Client: The target is bacterial integration host factor subunit beta: MIETPKKKPEVPKSVLIKRIADKETRLPNKVVAEVVTEMLNHVVGTLARGEHMEVRGFGSLKLRHRARRCARNPKTGEPVEMDCKCVPHFKPGKGLREAVK

The starting antibody Fv is: VH: EVKLQESGPSLVKPSQTLSLTCSVTGDSITNNGWSWIRQFPGNRLEYMGFVAKDGRTGYNPSLKSRISITRDTSKNQYYLDLNSVTTEDTAVYYCANSNLVYWGQGTTVTVSS VL: DIELTQSPATLSVTPGNSVSISCRASQSLQLDPDVNSLFWYQQKSHESPRLLIKYATELESGIPSRFSGSGSGTDFTLSINSVETEDLAVYFCQQSYMFPATFGGGTKLEIK

Co-folded model of the target and the binder:
């Protein structure tokens, strides 16, 4: 048996735009592309401001602080700032978890 | 699998309304948007307008208030009405789905006295 | 409205040779890098248009691989490699970037 390596197809932004444009009668392709881009930009902007985003039935996005807590000066007890980094975190909603199960 | 078929008169007098029917088989017309396109003598193609899945329409500004596109979901048909025609409206008229993949075979309409 | 200008208007070719048809848009049709709202159709005599190429470069299912599309922004090309006698037709470009959709004036391909 010949087993070809199979990678799951990726859906880049360009494919998403084409898929939506193929279905949308009321919207010119330009408008579809602009809306997709603007939605992604708003996700980025929301997280960059330290806010979180929730889309009911889909999930939520927020920043998480991955680094350890700031250490304390053992002599004074005051916090000592250490490297902390923020990473985006997606928490899937129930609807999404059930759809992919 | 989706098939479209135009029907209607082949001859229309100036100042009358041109009325065409597109019959759709192989899918419900509520699952897609649908368009009308025409082709003049000399091959020039003109997009006329659409009716969307939700029933909204959009019309080429070149046709303005002369054009109306409607549908009847119970018959799985959609329609073109073009008012106040002149000889310049003589063309082959096509129905098509909204992304212009499935086309009917076209119907020739001549506007003449 | 976006104007699409095709050239040449007529093209004669010997079977087995290759041809290119140009379409120039009055403004950019680019939706995203490598995605343009430009489509190519073939129309044989007494037939309706048949979609060949989607989004400038994507071959429609069932279309022979001798057809290909290239270009971006305002300049696009349909190429037919090793033309066959059945390729006798008029070829149109079409945009869906802005409403209303518009078509090029067509290029008639004749076979010698």
């Amino acid at each position: 048996m010949i087993e070809t390596p199979k990678k799951k197809p990726e859906v880049p932004k360009s494919v998403l735009i084409k898929r939506i444009a193929d279905k949308e009668t009321r919207l010119p392709n330009k408008v579809v592309a602009e809306v997709v881009t603007e939605m992604l930009n708003h996700v980025v902007g929301t997280l960059a401001r330290g806010e979180h985003m929730e889309v009911r039935g889909f999930g939520s996005l927020k920043l998480r602080h991955r680094a350890r807590r700031c250490a304390r000066n053992p002599k004074t007890g005051e916090p000592v700032e250490m490297d902390c980094k923020c990473v985006p975190h997606f928490k899937p909603g129930k609807g999404l978890r059930e759809a992919v199960k | 699998e989706v098939k479209l078929q135009e029907s209607g008169p082949s001859l229309v007098k100036p100042s009358q309304t041109l009325s065409l029917t597109c019959s759709v088989t192989g899918d419900s017309i509520t699952n897609n948007g649908w368009s009308w396109i025409r082709q003049f003598p000399g091959n020039r193609l003109e997009y006329m307008g659409f009716v969307a899945k939700d029933g909204r329409t959009g019309y080429n500004p070149s046709l303005k208030s002369r054009i109306s596109i409607t549908r009847d979901t119970s018959k799985n048909q959609y329609y073109l009405d073009l008012n106040s025609v002149t000889t310049e409206d003589t063309a082959v008229y096509y129905c098509a789905n909204s992304n212009l993949v499935y086309w009917g075979q076209g119907t020739t309409v001549t506007v003449s006295s | 409205d976006i104007e699409l200008t095709q050239s040449p208007a007529t093209l004669s070719v010997t079977p087995g040779n290759s041809v290119s048809i140009s379409c120039r848009a009055s403004q950019s049709l680019q939706l995203d890098p490598d995605v343009n709202s430009l489509f190519w159709y073939q129309q044989k005599s007494h037939e309706s248009p048949r979609l060949l190429i989607k989004y400038a470069t994507e071959l429609e299912s069932g279309i022979p691989s001798r057809f290909s599309g290239s270009g971006s922004g305002t300049d696009f090309t349909l190429s037919i490699n090793s033309v066959e006698t059945e390729d006798l037709a008029v070829y149109f470009c079409q945009q869906s970037y802005m409403f209303p959709a518009t078509f090029g004036g067509g290029t008639k391909l004749e076979i010698k």

Consultant: All structures and binding effects here come from calculation, not from experiment.

Client: Numbering each chain sequentially, what happens with heavy p.Asn99Ser plus light p.Phe99Leu?

Consultant: Predicted binding is sharply reduced. Heavy Asn99 in CDR-H3 only grazes target Asp22, and light Phe99 in CDR-L3 only grazes target Pro28, yet the variant has no reliable pose. Such faint contacts do not explain the loss, and either substitution could be responsible.

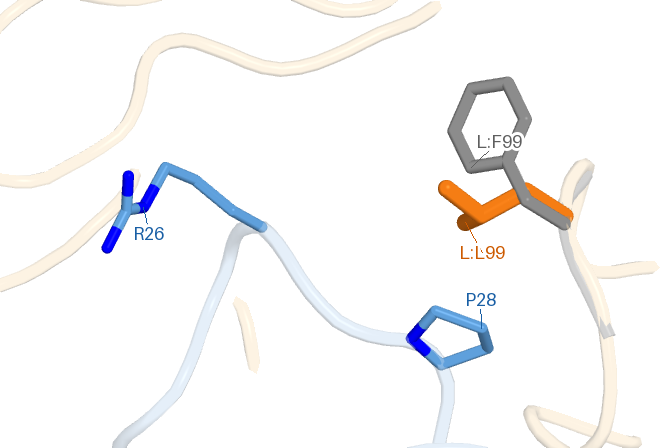
Light p.Phe99Leu is shown near target Arg26 and Pro28, with the old side chain gray, the new one orange and target residues blue. Here and below, any dashes link polar atoms that lie close in one sampled model; the text counts only contacts that most of the models share.

Client: What about light p.Tyr97Thr?

Consultant: It is strongly disfavored by the calculation. This CDR-L3 tyrosine lies against target Lys30, and their backbones share a hydrogen bond. Threonine leaves the placement uncertain, perhaps because it cannot cover the lysine's long carbon chain as a ring can.

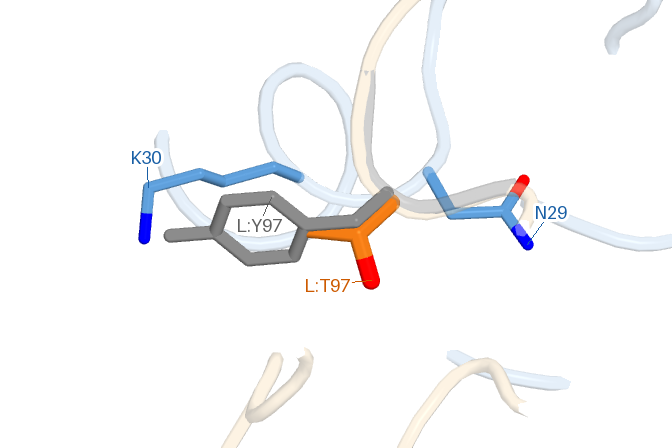
Light p.Tyr97Thr is shown with target Asn29 and Lys30.

Client: And light p.Tyr55Glu, in CDR-L2?

Consultant: That is expected to reduce affinity greatly. Light Tyr55 rests on target Lys18 and Asp22, hydrogen-bonding to Asp22 and to the Lys18 backbone. No dependable pose emerges with glutamate, which lacks the ring and would probably repel Asp22.

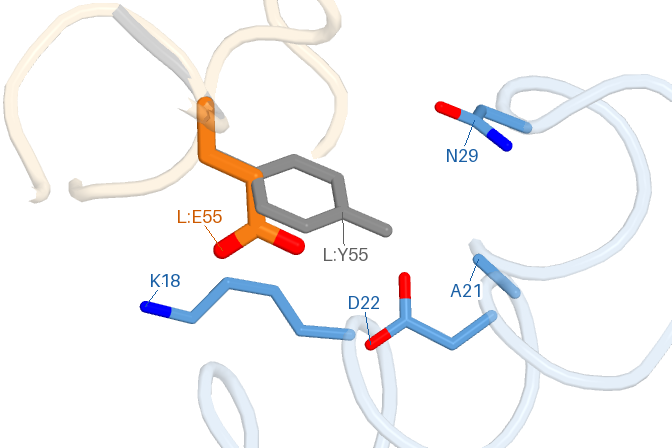
Light p.Tyr55Glu is overlaid on the earlier pose, with target Lys18, Ala21, Asp22 and Asn29.

Client: How does heavy p.Ser98Thr fare?

Consultant: Predicted binding is essentially unchanged. The CDR-H3 serine touches and hydrogen-bonds to target Thr25, whereas threonine merely brushes Glu24 and Thr25. Heavy Phe50 and Ala52 also lose touch with Thr25, so these contacts appear dispensable. The starting design remains the current lead.

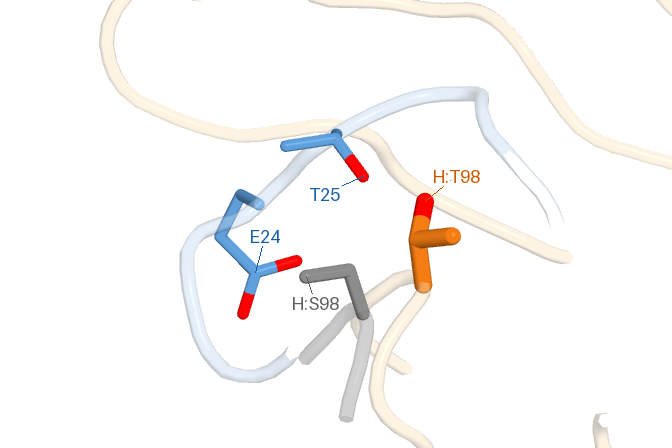
Heavy p.Ser98Thr is shown beside target Glu24 and Thr25.

Client: Suppose we combine heavy p.Asn99Arg with light p.Val35Gly and p.Ala101Leu?

Consultant: The design scores far below the current lead, with no trustworthy pose. Light Val35 in CDR-L1 sits against target Ser14 and Lys18, and glycine removes that side chain. But heavy Asn99, barely reaching target Asp22, and light Ala101, with no steady target contact, both grow, so the cause cannot be isolated.

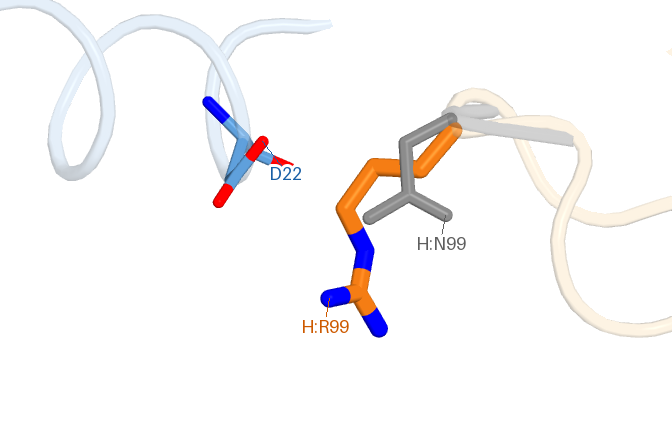
Heavy p.Asn99Arg is overlaid on the earlier pose near target Asp22.

Client: What do light p.Asp32Ile and p.Glu58Asp do together?

Consultant: They are expected to enhance affinity, and this becomes the current lead. In CDR-L1, isoleucine gives up a salt bridge to target Lys13 but keeps touching Lys13 and Ile17 and adds Ser14. In CDR-L2, the shorter Asp58 preserves the salt bridge to target Lys18. Heavy Arg56 stops resting on target Arg26. Nonpolar coverage of the target helix may help, though neither substitution is tested alone.

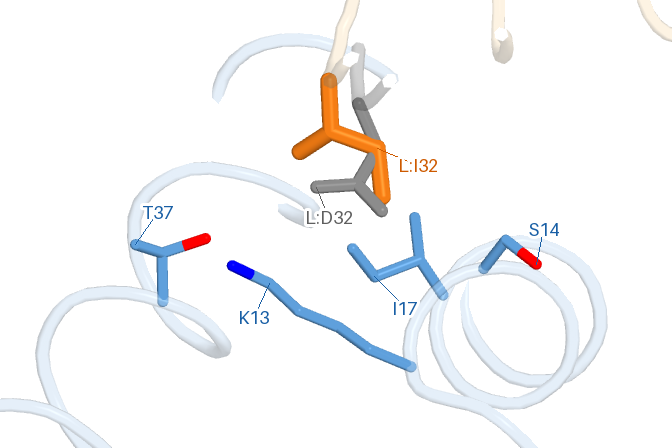
Light p.Asp32Ile is shown with target Lys13, Ser14, Ile17 and Thr37.

Client: What follows from heavy p.Asn99Tyr?

Consultant: It is predicted to be highly deleterious. In the current lead, heavy Asn99 leans on target Asp22 and hydrogen-bonds to its backbone. Tyrosine gives no convincing pose; its rigid ring may fit this spot poorly.

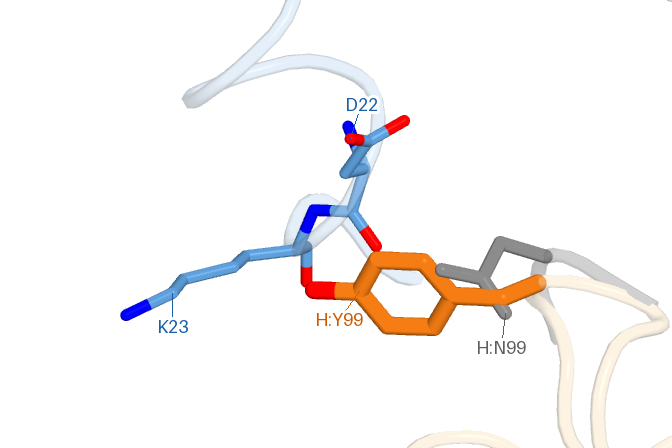
Heavy p.Asn99Tyr is overlaid on the earlier pose beside target Asp22 and Lys23.

Client: And light p.Tyr55Ile?

Consultant: Predicted binding falls steeply, and the placement is again uncertain. Isoleucine's side chain cannot make tyrosine's hydrogen bonds to target Asp22 and the Lys18 backbone. Together with the glutamate result, this suggests the site needs both a ring and a polar tip.

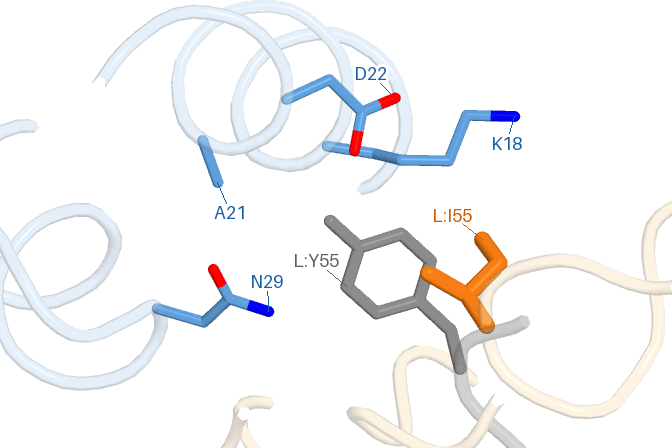
Light p.Tyr55Ile is shown with target Lys18, Ala21, Asp22 and Asn29.

Client: How about heavy p.Phe50Tyr, in CDR-H2?

Consultant: It is predicted to be neutral and is not carried forward. Either ring lies against target Arg26. Tyrosine also reaches Thr25, and heavy Arg56 regains contact with Arg26, but the extra contact brings no clear benefit.

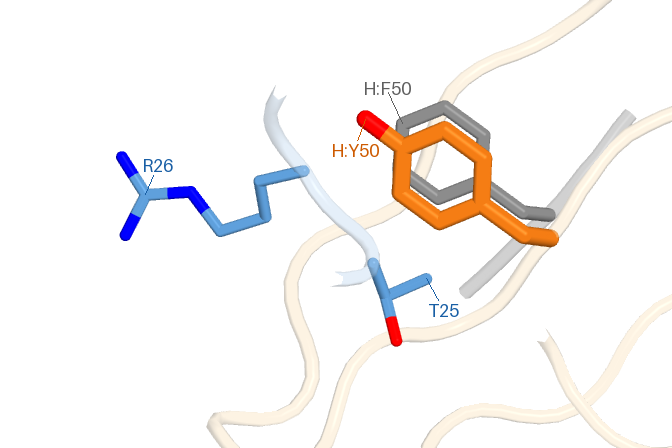
Heavy p.Phe50Tyr is shown beside target Thr25 and Arg26.

Client: What is the effect of light p.Leu31Trp?

Consultant: The calculation disfavors it heavily. This CDR-L1 leucine nestles against target Asn29 and Ala33. Tryptophan yields no reliable pose, plausibly because it is too bulky for that helix face.

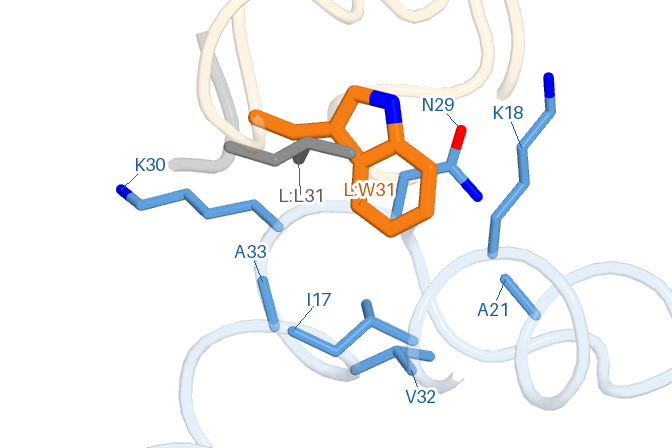
Light p.Leu31Trp is shown among target Ile17, Lys18, Ala21, Asn29, Lys30, Val32 and Ala33.

Client: And light p.Ser96Glu, in CDR-L3?

Consultant: It scores far below the current lead. Light Ser96 forms a backbone-to-backbone hydrogen bond with target Asn29. Glutamate could in principle keep that bond, yet the pose becomes uncertain. A charge may be hard to accommodate so close to the target.

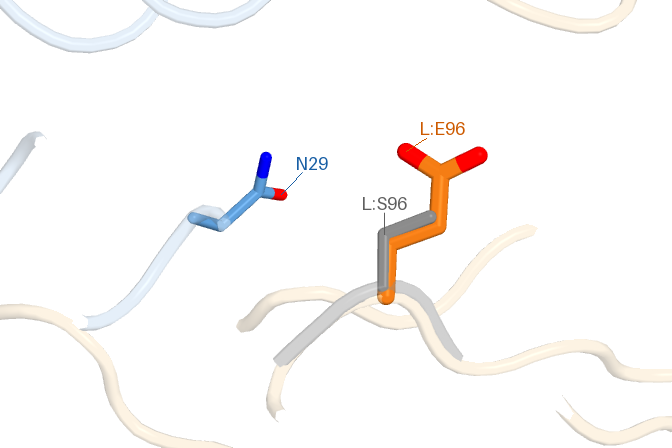
Light p.Ser96Glu is overlaid on the earlier pose next to target Asn29.

Client: What does heavy p.Asn99Lys give?

Consultant: Predicted binding is improved, making this the current lead. Lysine still rests on target Asp22, but trades the hydrogen bond to its backbone for bonds to the backbones of Ala21 and Glu24. Heavy Arg56 regains contact with target Arg26, while light Ser37 stops pressing against Asn29. A flexible chain with a positive tip probably reaches the carbonyls at this helix end as tyrosine cannot. The earlier arginine came with other substitutions, so it is no fair comparison.

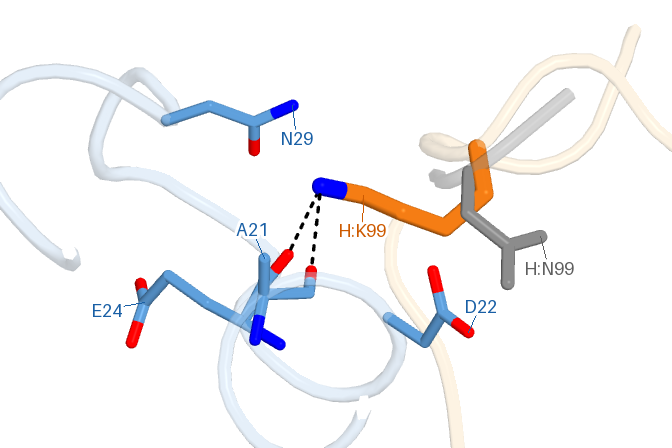
Heavy p.Asn99Lys is shown with target Ala21, Asp22, Glu24 and Asn29.

Client: What about heavy p.Arg56Tyr with light p.Val35Leu and p.Phe39Leu?

Consultant: The combination is favored by the calculation and becomes the current lead. In CDR-H2, Tyr56 keeps the contact with target Arg26 without putting like charges together. Light Leu35 adds target Ile17 to its contacts with Ser14 and Lys18. Light position 39 loses a faint touch on target Asn29, while light Ser96 gains another hydrogen bond to it. Less repulsion and fuller packing are plausible reasons, but the credit cannot be divided.

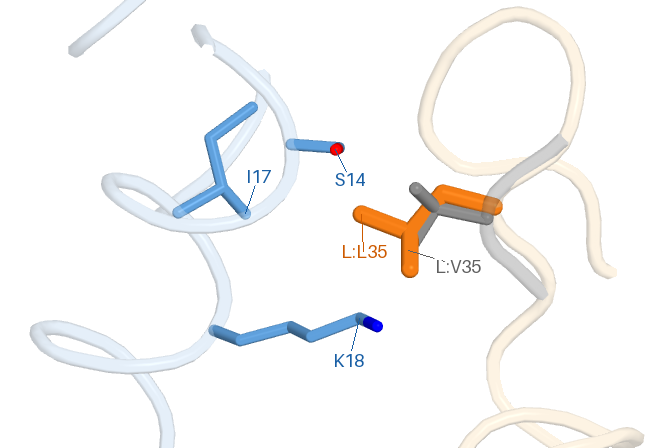
Light p.Val35Leu is shown with target Ser14, Ile17 and Lys18.

Client: And light p.Ser96Met?

Consultant: It scores about level with the current lead, which stays. Methionine retains the backbone bond to target Asn29 but loses serine's additional bond, while light Ser37 settles against Asn29 again. Glutamate's problem may therefore be charge more than length, although the surrounding design has changed.

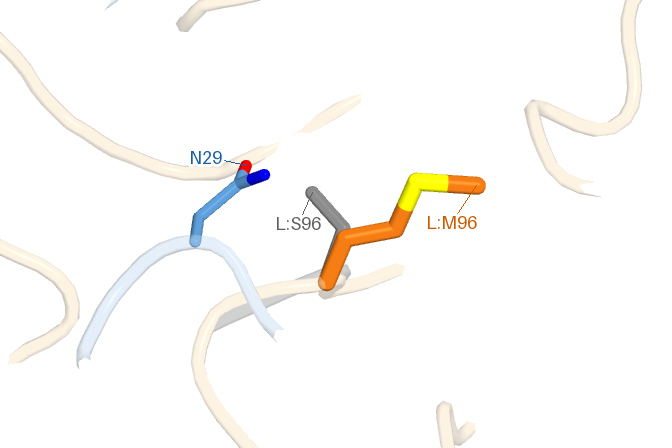
Light p.Ser96Met is shown next to target Asn29.

Client: How do heavy p.Phe50Tyr and light p.Ser37Thr fare together?

Consultant: They are expected to reduce affinity substantially. Heavy Tyr50 hydrogen-bonds to the target Arg26 backbone instead of packing against that residue. Light Thr37 in CDR-L1 touches target Asn29 without serine's hydrogen bond, and light Ser96 loses its backbone-to-backbone bond there, though its backbone still bonds to Asn29. Light Leu31 gains contact with target Lys30, and heavy Ser98 loses its packing on Thr25. Since Tyr50 alone is neutral in an earlier lead, suspicion falls on threonine, without proof.

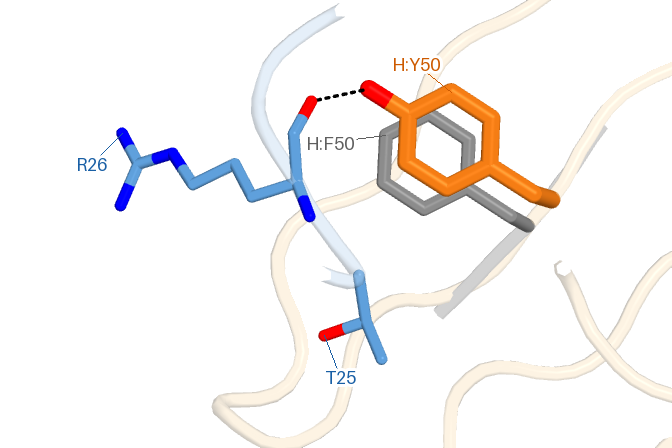
Heavy p.Phe50Tyr is shown with target Thr25 and Arg26.

Client: Which design is best overall?

Consultant: The one carrying heavy p.Arg56Tyr and p.Asn99Lys with light p.Asp32Ile, p.Val35Leu, p.Phe39Leu and p.Glu58Asp. Its predicted binding is far better than the start's, with moderate confidence in the interface.

Its sequence is: VH: EVKLQESGPSLVKPSQTLSLTCSVTGDSITNNGWSWIRQFPGNRLEYMGFVAKDGYTGYNPSLKSRISITRDTSKNQYYLDLNSVTTEDTAVYYCANSKLVYWGQGTTVTVSS VL: DIELTQSPATLSVTPGNSVSISCRASQSLQLIPDLNSLLWYQQKSHESPRLLIKYATDLESGIPSRFSGSGSGTDFTLSINSVETEDLAVYFCQQSYMFPATFGGGTKLEIK

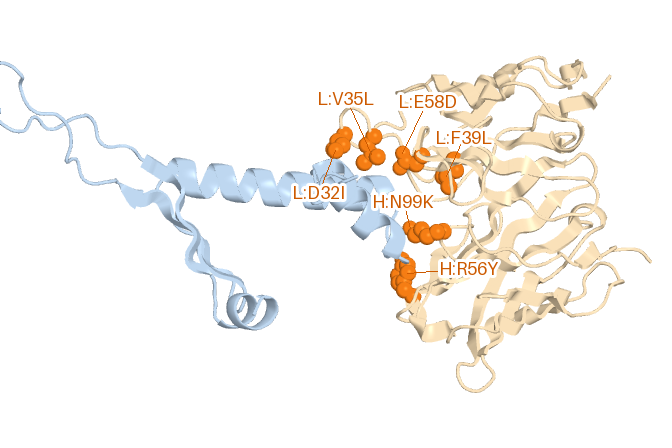
The whole complex shows the target in pale blue, the binder in pale orange and side chains differing from the start as orange spheres.

Client: What does this target want from a binder?

Consultant: Along the target helix from Lys13 to Asp22, the predictions favor aliphatic side chains at light 32 and 35, tyrosine at light 55 and an acid at light 58 facing Lys18. At the helix end, they favor lysine at heavy 99. Target Arg26 is met by rings at heavy 50 and 56 and a salt bridge from heavy Asp54. Around target Asn29, Lys30 and Ala33, they favor keeping light Leu31, Ser37, Tyr97 and the backbone bond from light 96.

They argue against replacing light Tyr55 or Tyr97, placing a bulky ring at light 31 or heavy 99, or putting an acid at light 96. Preferences at light 32, 35, 37 and 58 and heavy 56 are less certain, because they rest on combined substitutions.